The target is a bacterial protein annotated as part of a plasmid stabilization system. Its site combines strands, a helical surface and a loop, and the binder is a nanobody. All structures and binding outcomes here come from computation, and none has been measured.

Target sequence: MSYQVTFTEIALKNLKTYPAKDQKLILQKIEQCAENPLNMPNVKKLVNFSPSYRLRAGNYRILFERDDVAKLIDVIDILPRREAYRRRD

Starting nanobody: QVQLQESGGGLVQSGGSLRLSCAASRNISDFPWFGWYRQAPGNQRELVASITSGGTIQYVDSVKGRFTISRDIAENTVYLQMNSLNPEDTAVYYCKGLLKYNGFIVSYWGKGTQVTVSS

Computed backbone of the complex, before any changes:
């Protein structure tokens, strides 16, 4: 049950700013998720949140939507984990 | 720089019809896939209809027989003809297109057009 992966322009722009090793890890995790998206570990559905899903890849979070009718994973953004830089909330 | 722009939304009475248009800033024949989505308040955005460059069309069950997706290459526009509208069709409708770019498939969204169906 393999889904097609698509990316927004923002997701690709952010991905290209990361070190090449991190880009490879992120893309590998996305591909693994697309191969079996209903049973992928490290995916969390975020209640009342958009984008609806988060996949962890090392120090990064991959935010995506899943379209089970079109069989698409649309990667909306790719963000690093941030812990101590800004006290958000 | 790819832009999609929806139009044709508005207020219509139950049983009425509307035609939505999605204009693209580049040749729509370059897009392997277009889709119409809709989002009602409090709901997630959902696919309504899709069309491929090869002409394969898909509809969700709730709109089959009432909605028709089409492309017009000469007008460079993707359409959604919506007939027999009912209040449950009230939503913001979005056009989505996919393009290949540097080994990736890139998704593009329009800003949306409001459709309101009164009873």
């Amino acid at each position: 049950m393999s889904y097609q992966v698509t990316f927004t322009e923002i997701a690709l722009k952010n991905l290209k700013t990361y070190p090449a090793k991190d880009q490879k890890l992120i893309l590998q995790k996305i591909e693994q998720c697309a191969e079996n998206p209903l049973n992928m570990p490290n995916v969390k559905k975020l209640v009342n949140f958009s984008p609806s899903y988060r996949l962890r890849a090392g120090n990064y979070r991959i935010l995506f939507e899943r379209d089970d009718v079109a069989k698409l994973i649309d990667v909306i953004d790719i963000l690093p984990r941030r812990e101590a830089y800004r006290r958000r909330d | 720089q790819v832009q999609l722009q929806e139009s044709g939304g508005g207020l219509v009475q139950s049983g009425g019809s509307l035609r939505l248009s999605c204009a693209a800033s580049r040749n729509i024949s370059d897009f392997p896939w277009f889709g119409w989505y809709r989002q009602a308040p409090g709901n997630q955005r959902e696919l309504v209809a899709s069309i491929t460059s090869g002409g394969t069309i898909q509809y969700v069950d709730s709109v089959k027989g009432r909605f028709t997706i089409s492309r017009d290459i000469a007008e460079n526009t993707v359409y959604l003809q919506m007939n027999s509208l009912n209040p449950e069709d009230t939503a913001v409708y979005y056009c989505k297109g996919l393009l290949k770019y540097n080994g990736f498939i890139v998704s593009y969204w329009g800003k949306g057009t409001q459709v309101t169906v009164s009873s």

Residues are numbered sequentially along each chain, not by an antibody scheme. The site includes the target's strand from Gln4 to Thr8, helical Glu9 and Leu12, and a stretch from Asp67 to Ile76.

In the starting model, the nanobody's CDR3 lies along that strand, where its Ile105 and Ser107 form backbone hydrogen bonds with target Phe7. Its Lys96 makes a salt bridge with target Asp74, while framework Tyr37 and Leu47 meet target Asp67 and Val69. Each mutant is built on the working design, the best so far, and compared with it.

Gln58Lys + Val106Leu is superior by the score and becomes the working design. In CDR2, Gln58 only grazes target Val69 and Ala70, and lysine finds no lasting partner. In CDR3, Val106 brushes the target from Phe7 to Leu12, whereas the longer leucine packs against Phe7 and Leu12. Binder Tyr101 also reaches Leu12. Better hydrophobic packing is a plausible cause, though this mutant cannot separate the two substitutions.

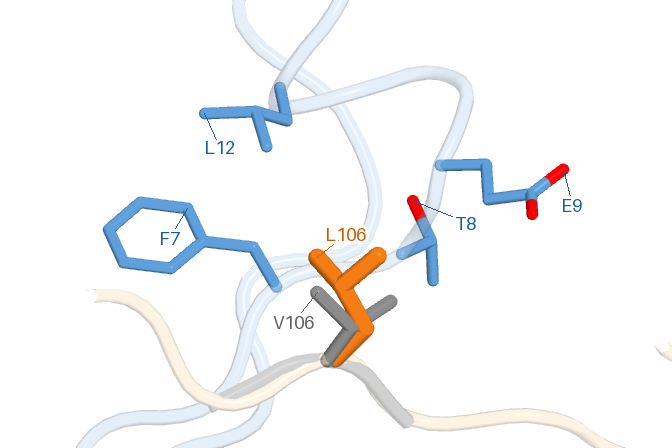
Val106Leu beside target Phe7, Thr8, Glu9 and Leu12, with the old side chain gray, the new one orange and target residues blue. These views use one predicted model apiece and draw its polar contacts as dashes; the text follows the consensus of the predictions, so the two can differ.

Leu106Phe is predicted to bind much more weakly. The ring meets target Glu9 and Leu12 in place of Phe7 and Leu12, and binder Tyr101 loses its contact. A rigid aromatic group may fit this spot poorly, hydrophobic though it is.

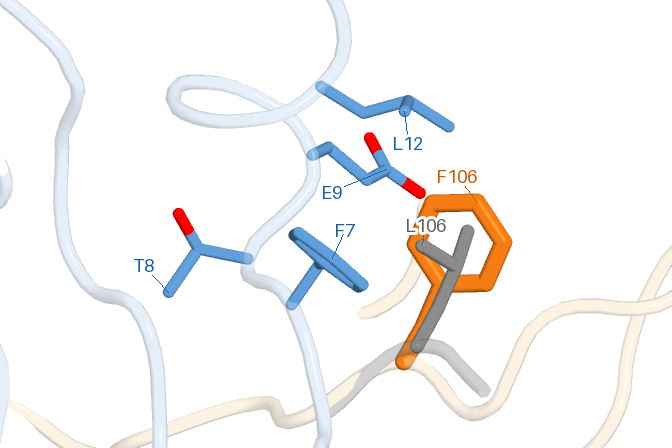
Leu106Phe with target Phe7, Thr8, Glu9 and Leu12.

For Leu106Lys + Tyr108Trp, predicted affinity is far lower. Lysine also trades target Phe7 for Glu9, and it brings a charge to a greasy patch. Tryptophan still rests on Glu9 but lacks the hydrogen bond that Tyr108 makes there. Either change could be costly, and added framework contacts do not compensate.

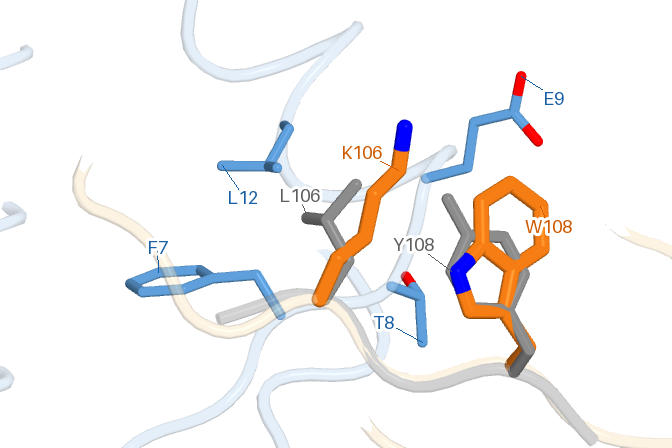
Leu106Lys + Tyr108Trp with target Phe7, Thr8, Glu9 and Leu12.

Ile105Tyr + Leu106Ile is far inferior by the score. Tyrosine keeps the packing on target Gln4 and Thr6 and the backbone bond to Phe7, while Ile106 packs only on Leu12. Binder Leu47 loses target Ala70, and binder Tyr101 loses Leu12. The pair alone cannot tell us which substitution matters more.

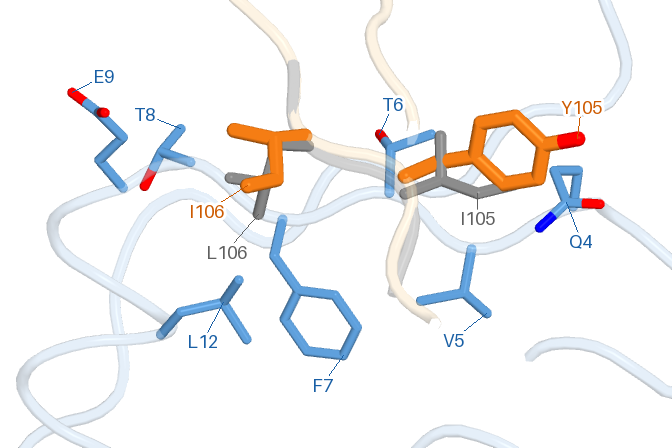
Ile105Tyr + Leu106Ile with target Gln4 through Glu9 and Leu12.

The reversion Leu106Val is predicted to bind more weakly. Valine again only skims the target, binder Tyr101 leaves Leu12, and binder Tyr108 loses its hydrogen bond to Glu9. Since Lys58 is still present, this isolates a benefit of leucine, probably from its greater reach.

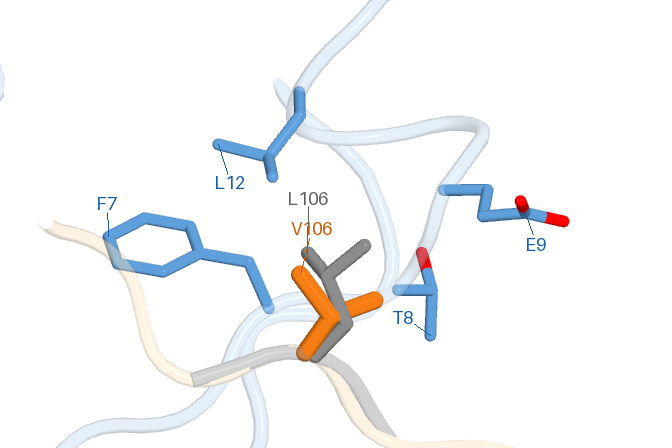
Leu106Val with target Phe7, Thr8, Glu9 and Leu12.

Leu98Tyr lowers predicted affinity sharply. Both CDR3 side chains lie against target Thr6, and the only loss is the packing of binder Tyr37 on target Asp67. The contacts hardly explain so large a drop, though the ring may be too bulky.

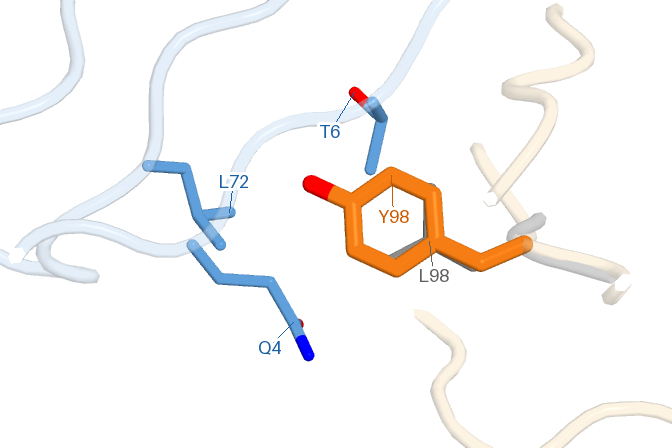
Leu98Tyr with target Gln4, Thr6 and Leu72.

By the score, Tyr108Asp is far inferior. Tyrosine both packs on target Glu9 and hydrogen-bonds to it, whereas aspartate holds no contact and may be repelled by the like charge. Binder Tyr101, Ile105 and Leu106 also lose packing, suggesting that the loop loosens.

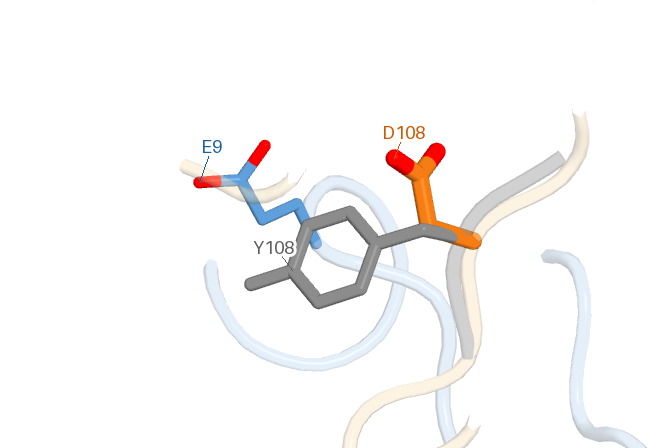
Tyr108Asp with target Glu9.

Tyr101Gly + Ser107Glu is predicted to bind far more weakly, and the model cannot place it reliably. Glycine removes the ring that touches target Leu12. Glutamate puts an acid where serine hydrogen-bonds to the target's acidic Asp74. Both are plausible liabilities, but there are no trustworthy new contacts to examine.

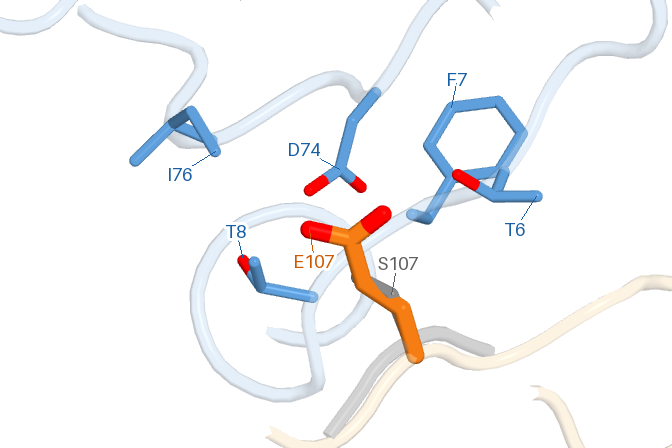
Ser107Glu, laid onto the earlier design's pose, with target Thr6, Phe7, Thr8, Asp74 and Ile76.

With Tyr108Arg, predicted affinity is much lower. Although opposite in charge to target Glu9, arginine forms no stable contact, and binder Tyr101 and Leu106 lose Leu12 and Phe7 respectively. Both charges fare badly at 108, so tyrosine's packing and hydrogen bond seem to count for more than charge.

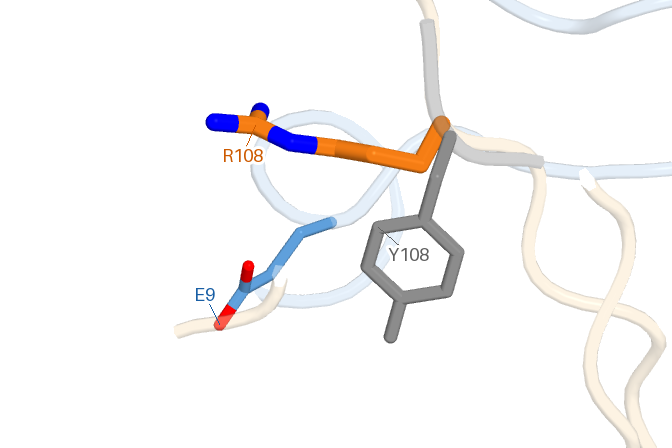
Tyr108Arg with target Glu9.

Leu106Gln + Ser107Thr is far inferior by the score, and its placement on the target is uncertain. Glutamine offers a polar amide where leucine covers target Phe7 and Leu12. Threonine keeps the hydroxyl that serine presents to Asp74 but adds a branch near the paired backbone. Their effects cannot be separated.

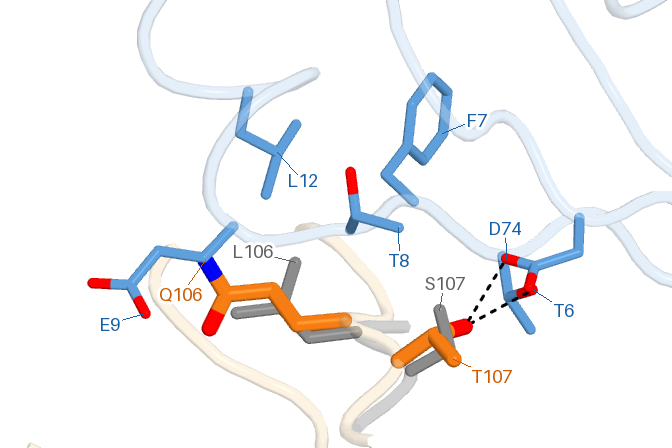
Leu106Gln + Ser107Thr with target Thr6, Phe7, Thr8, Glu9, Leu12 and Asp74.

Ile105Val leaves predicted affinity about the same and is not carried forward. Valine gives up target Gln4 but retains the packing on Thr6 and the backbone bond to Phe7. The Gln4 contact appears dispensable, and both side chains have the beta branching that suits a strand.

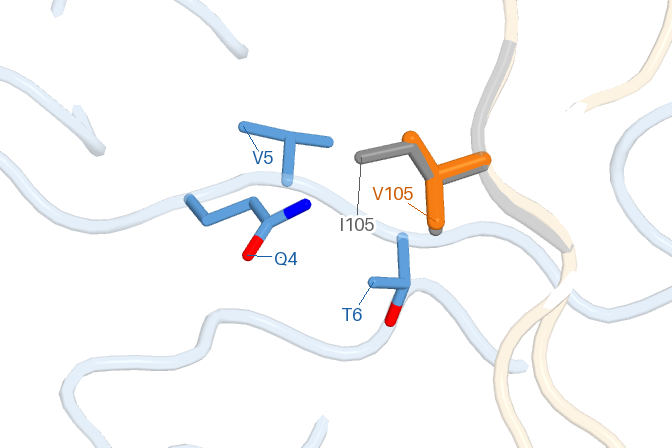
Ile105Val with target Gln4, Val5 and Thr6.

Pro32Val is predicted to bind more tightly and joins the working design. Neither residue at this CDR1 position holds a contact with the target, so the contacts do not explain the gain. Releasing proline's backbone constraint might help indirectly.

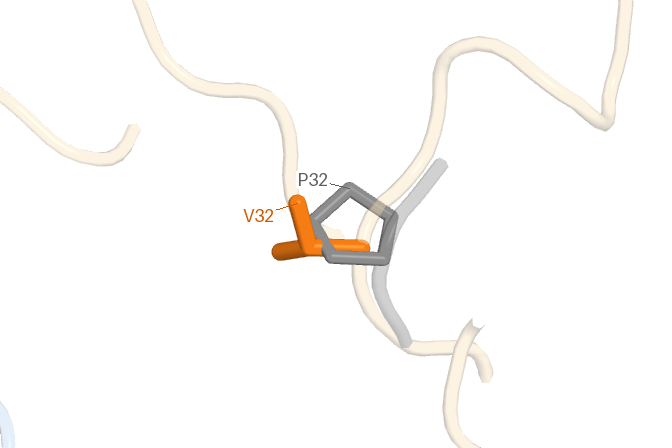
Pro32Val, with no target residue close enough to be drawn.

For Leu98Arg + Ser107Phe, predicted affinity is far lower, with no dependable binding arrangement. Arginine replaces a leucine that now packs on target Thr6 and Leu72, while phenylalanine removes the hydroxyl that bonds to Asp74. Charge at the first position or nonpolar bulk at the second could be responsible.

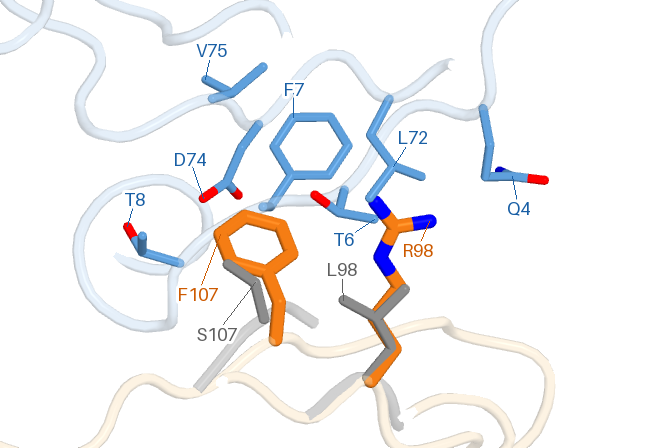
Leu98Arg + Ser107Phe, laid onto the earlier design's pose, with target Gln4, Thr6, Phe7, Thr8, Leu72, Asp74 and Val75.

Tyr108Leu is inferior by the score. Leucine packs on target Glu9 but cannot hydrogen-bond to it. Binder Leu106 swaps Phe7 for Glu9, and binder Phe104 loses target Lys16. The drop is smaller than with aspartate or arginine, suggesting that packing supplies part of tyrosine's value.

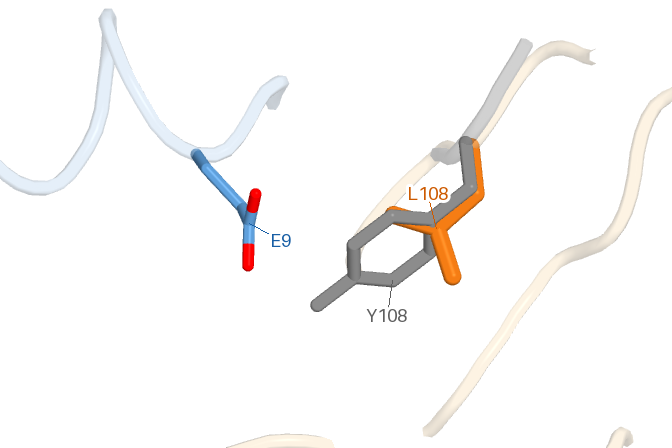
Tyr108Leu with target Glu9.

Ser107His has higher predicted affinity and is carried into the working design. Histidine keeps the backbone bond to target Phe7, exchanges serine's hydrogen bond to Asp74 for one to Thr6, and packs on Thr6, Phe7, Thr8 and Asp74. Binder Phe104 gains target Leu27, while Ile105 loses Gln4 and Trp109 loses its bond to Asp74. The imidazole probably suits this partly polar surface because it both fills space and hydrogen-bonds.

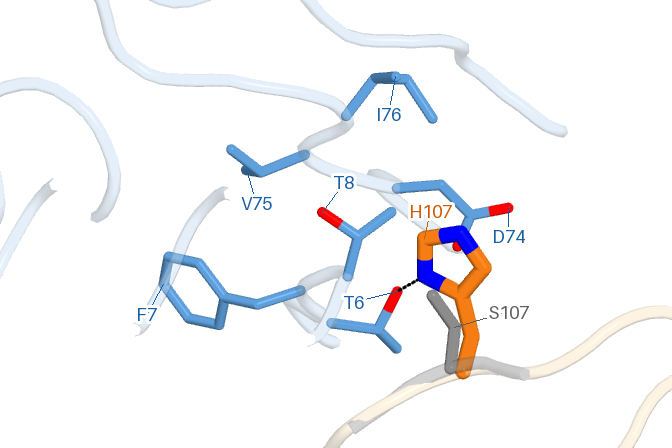
Ser107His with target Thr6, Phe7, Thr8, Asp74, Val75 and Ile76.

Ile105Met + Tyr108Leu is predicted to bind much more weakly, and no reliable pose emerges. Methionine replaces the branched residue over target Thr6 with a flexible chain, and leucine removes the hydroxyl that bonds to Glu9. Leu108 is already unfavorable alone in the earlier design, and methionine may add to the cost.

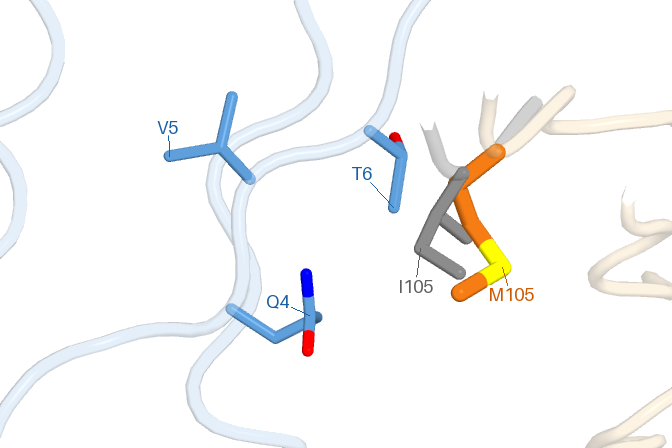
Ile105Met, laid onto the earlier design's pose, with target Gln4, Val5 and Thr6.

By the score, Leu98Phe + Tyr101Trp is far inferior. The new residues keep their partners, target Thr6 and Leu72 for position 98 and Leu12 for 101. Binder Ile105 regains Gln4, and binder Leu47 loses Val69. These small shifts explain little, although the result echoes the poor showing of tyrosine at 98.

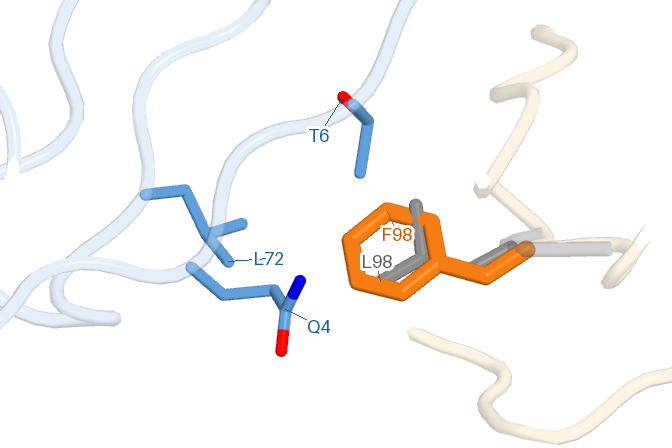
Leu98Phe with target Gln4, Thr6 and Leu72.

With Leu106Ile, predicted affinity is essentially unchanged, and leucine stays. Isoleucine packs on target Thr8 and Leu12 instead of Phe7 and Leu12, and binder Tyr101 loses its contact. Aliphatic size therefore seems more important at 106 than these particular contacts. This also casts suspicion on Tyr105 in the earlier Ile105Tyr + Leu106Ile, although the background differs.

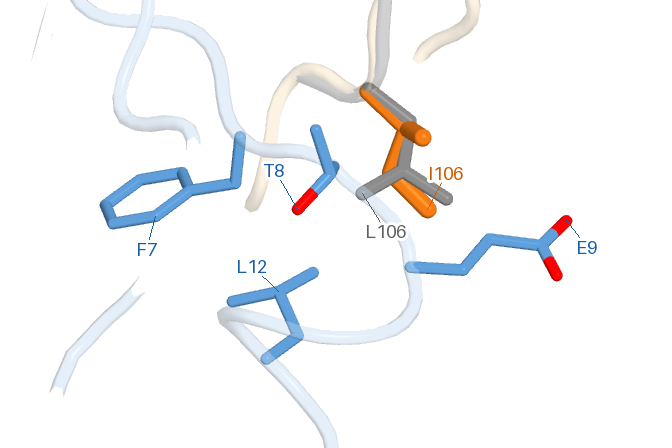
Leu106Ile with target Phe7, Thr8, Glu9 and Leu12.

The best design overall carries Pro32Val + Gln58Lys + Val106Leu + Ser107His. It is far superior to the start by the score, and its interface is modelled with confidence.

Final nanobody: QVQLQESGGGLVQSGGSLRLSCAASRNISDFVWFGWYRQAPGNQRELVASITSGGTIKYVDSVKGRFTISRDIAENTVYLQMNSLNPEDTAVYYCKGLLKYNGFILHYWGKGTQVTVSS

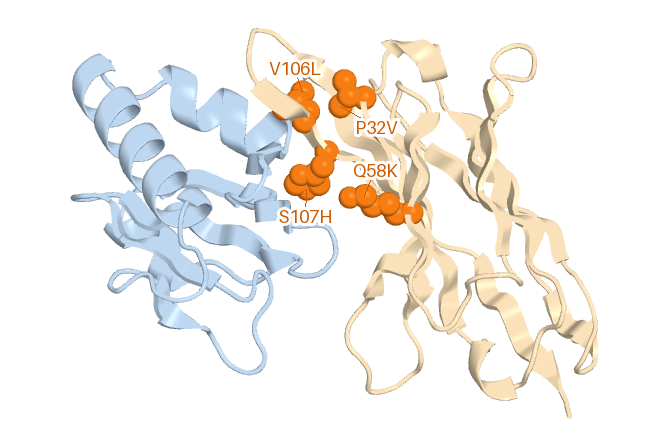
The final complex, with the target pale blue, the binder pale orange and the side chains that differ from the start as orange spheres.

The predictions favor a CDR3 that pairs with the backbone of target Phe7 through positions 105 and 107. They prefer isoleucine or valine at 105 over Thr6, leucine or isoleucine at 106 against Leu12, and histidine at 107 between Thr6 and Asp74. Tyrosine is preferred at 108, where it packs on and bonds to Glu9, and leucine at 98, against Thr6 and Leu72. Valine is favored over proline at 32 for reasons that remain unclear, and the contribution of Lys58 is unresolved.

Binder Phe104 and Tyr101 add hydrophobic cover around target Leu12, Lys96 pairs with Asp74, and Tyr37 and Leu47 hold the target around Asp67 to Ala70, though none of these is tested alone. The predictions argue against aromatic rings at 98 and 106, a side chain as short as valine at 106, and either charge at 108.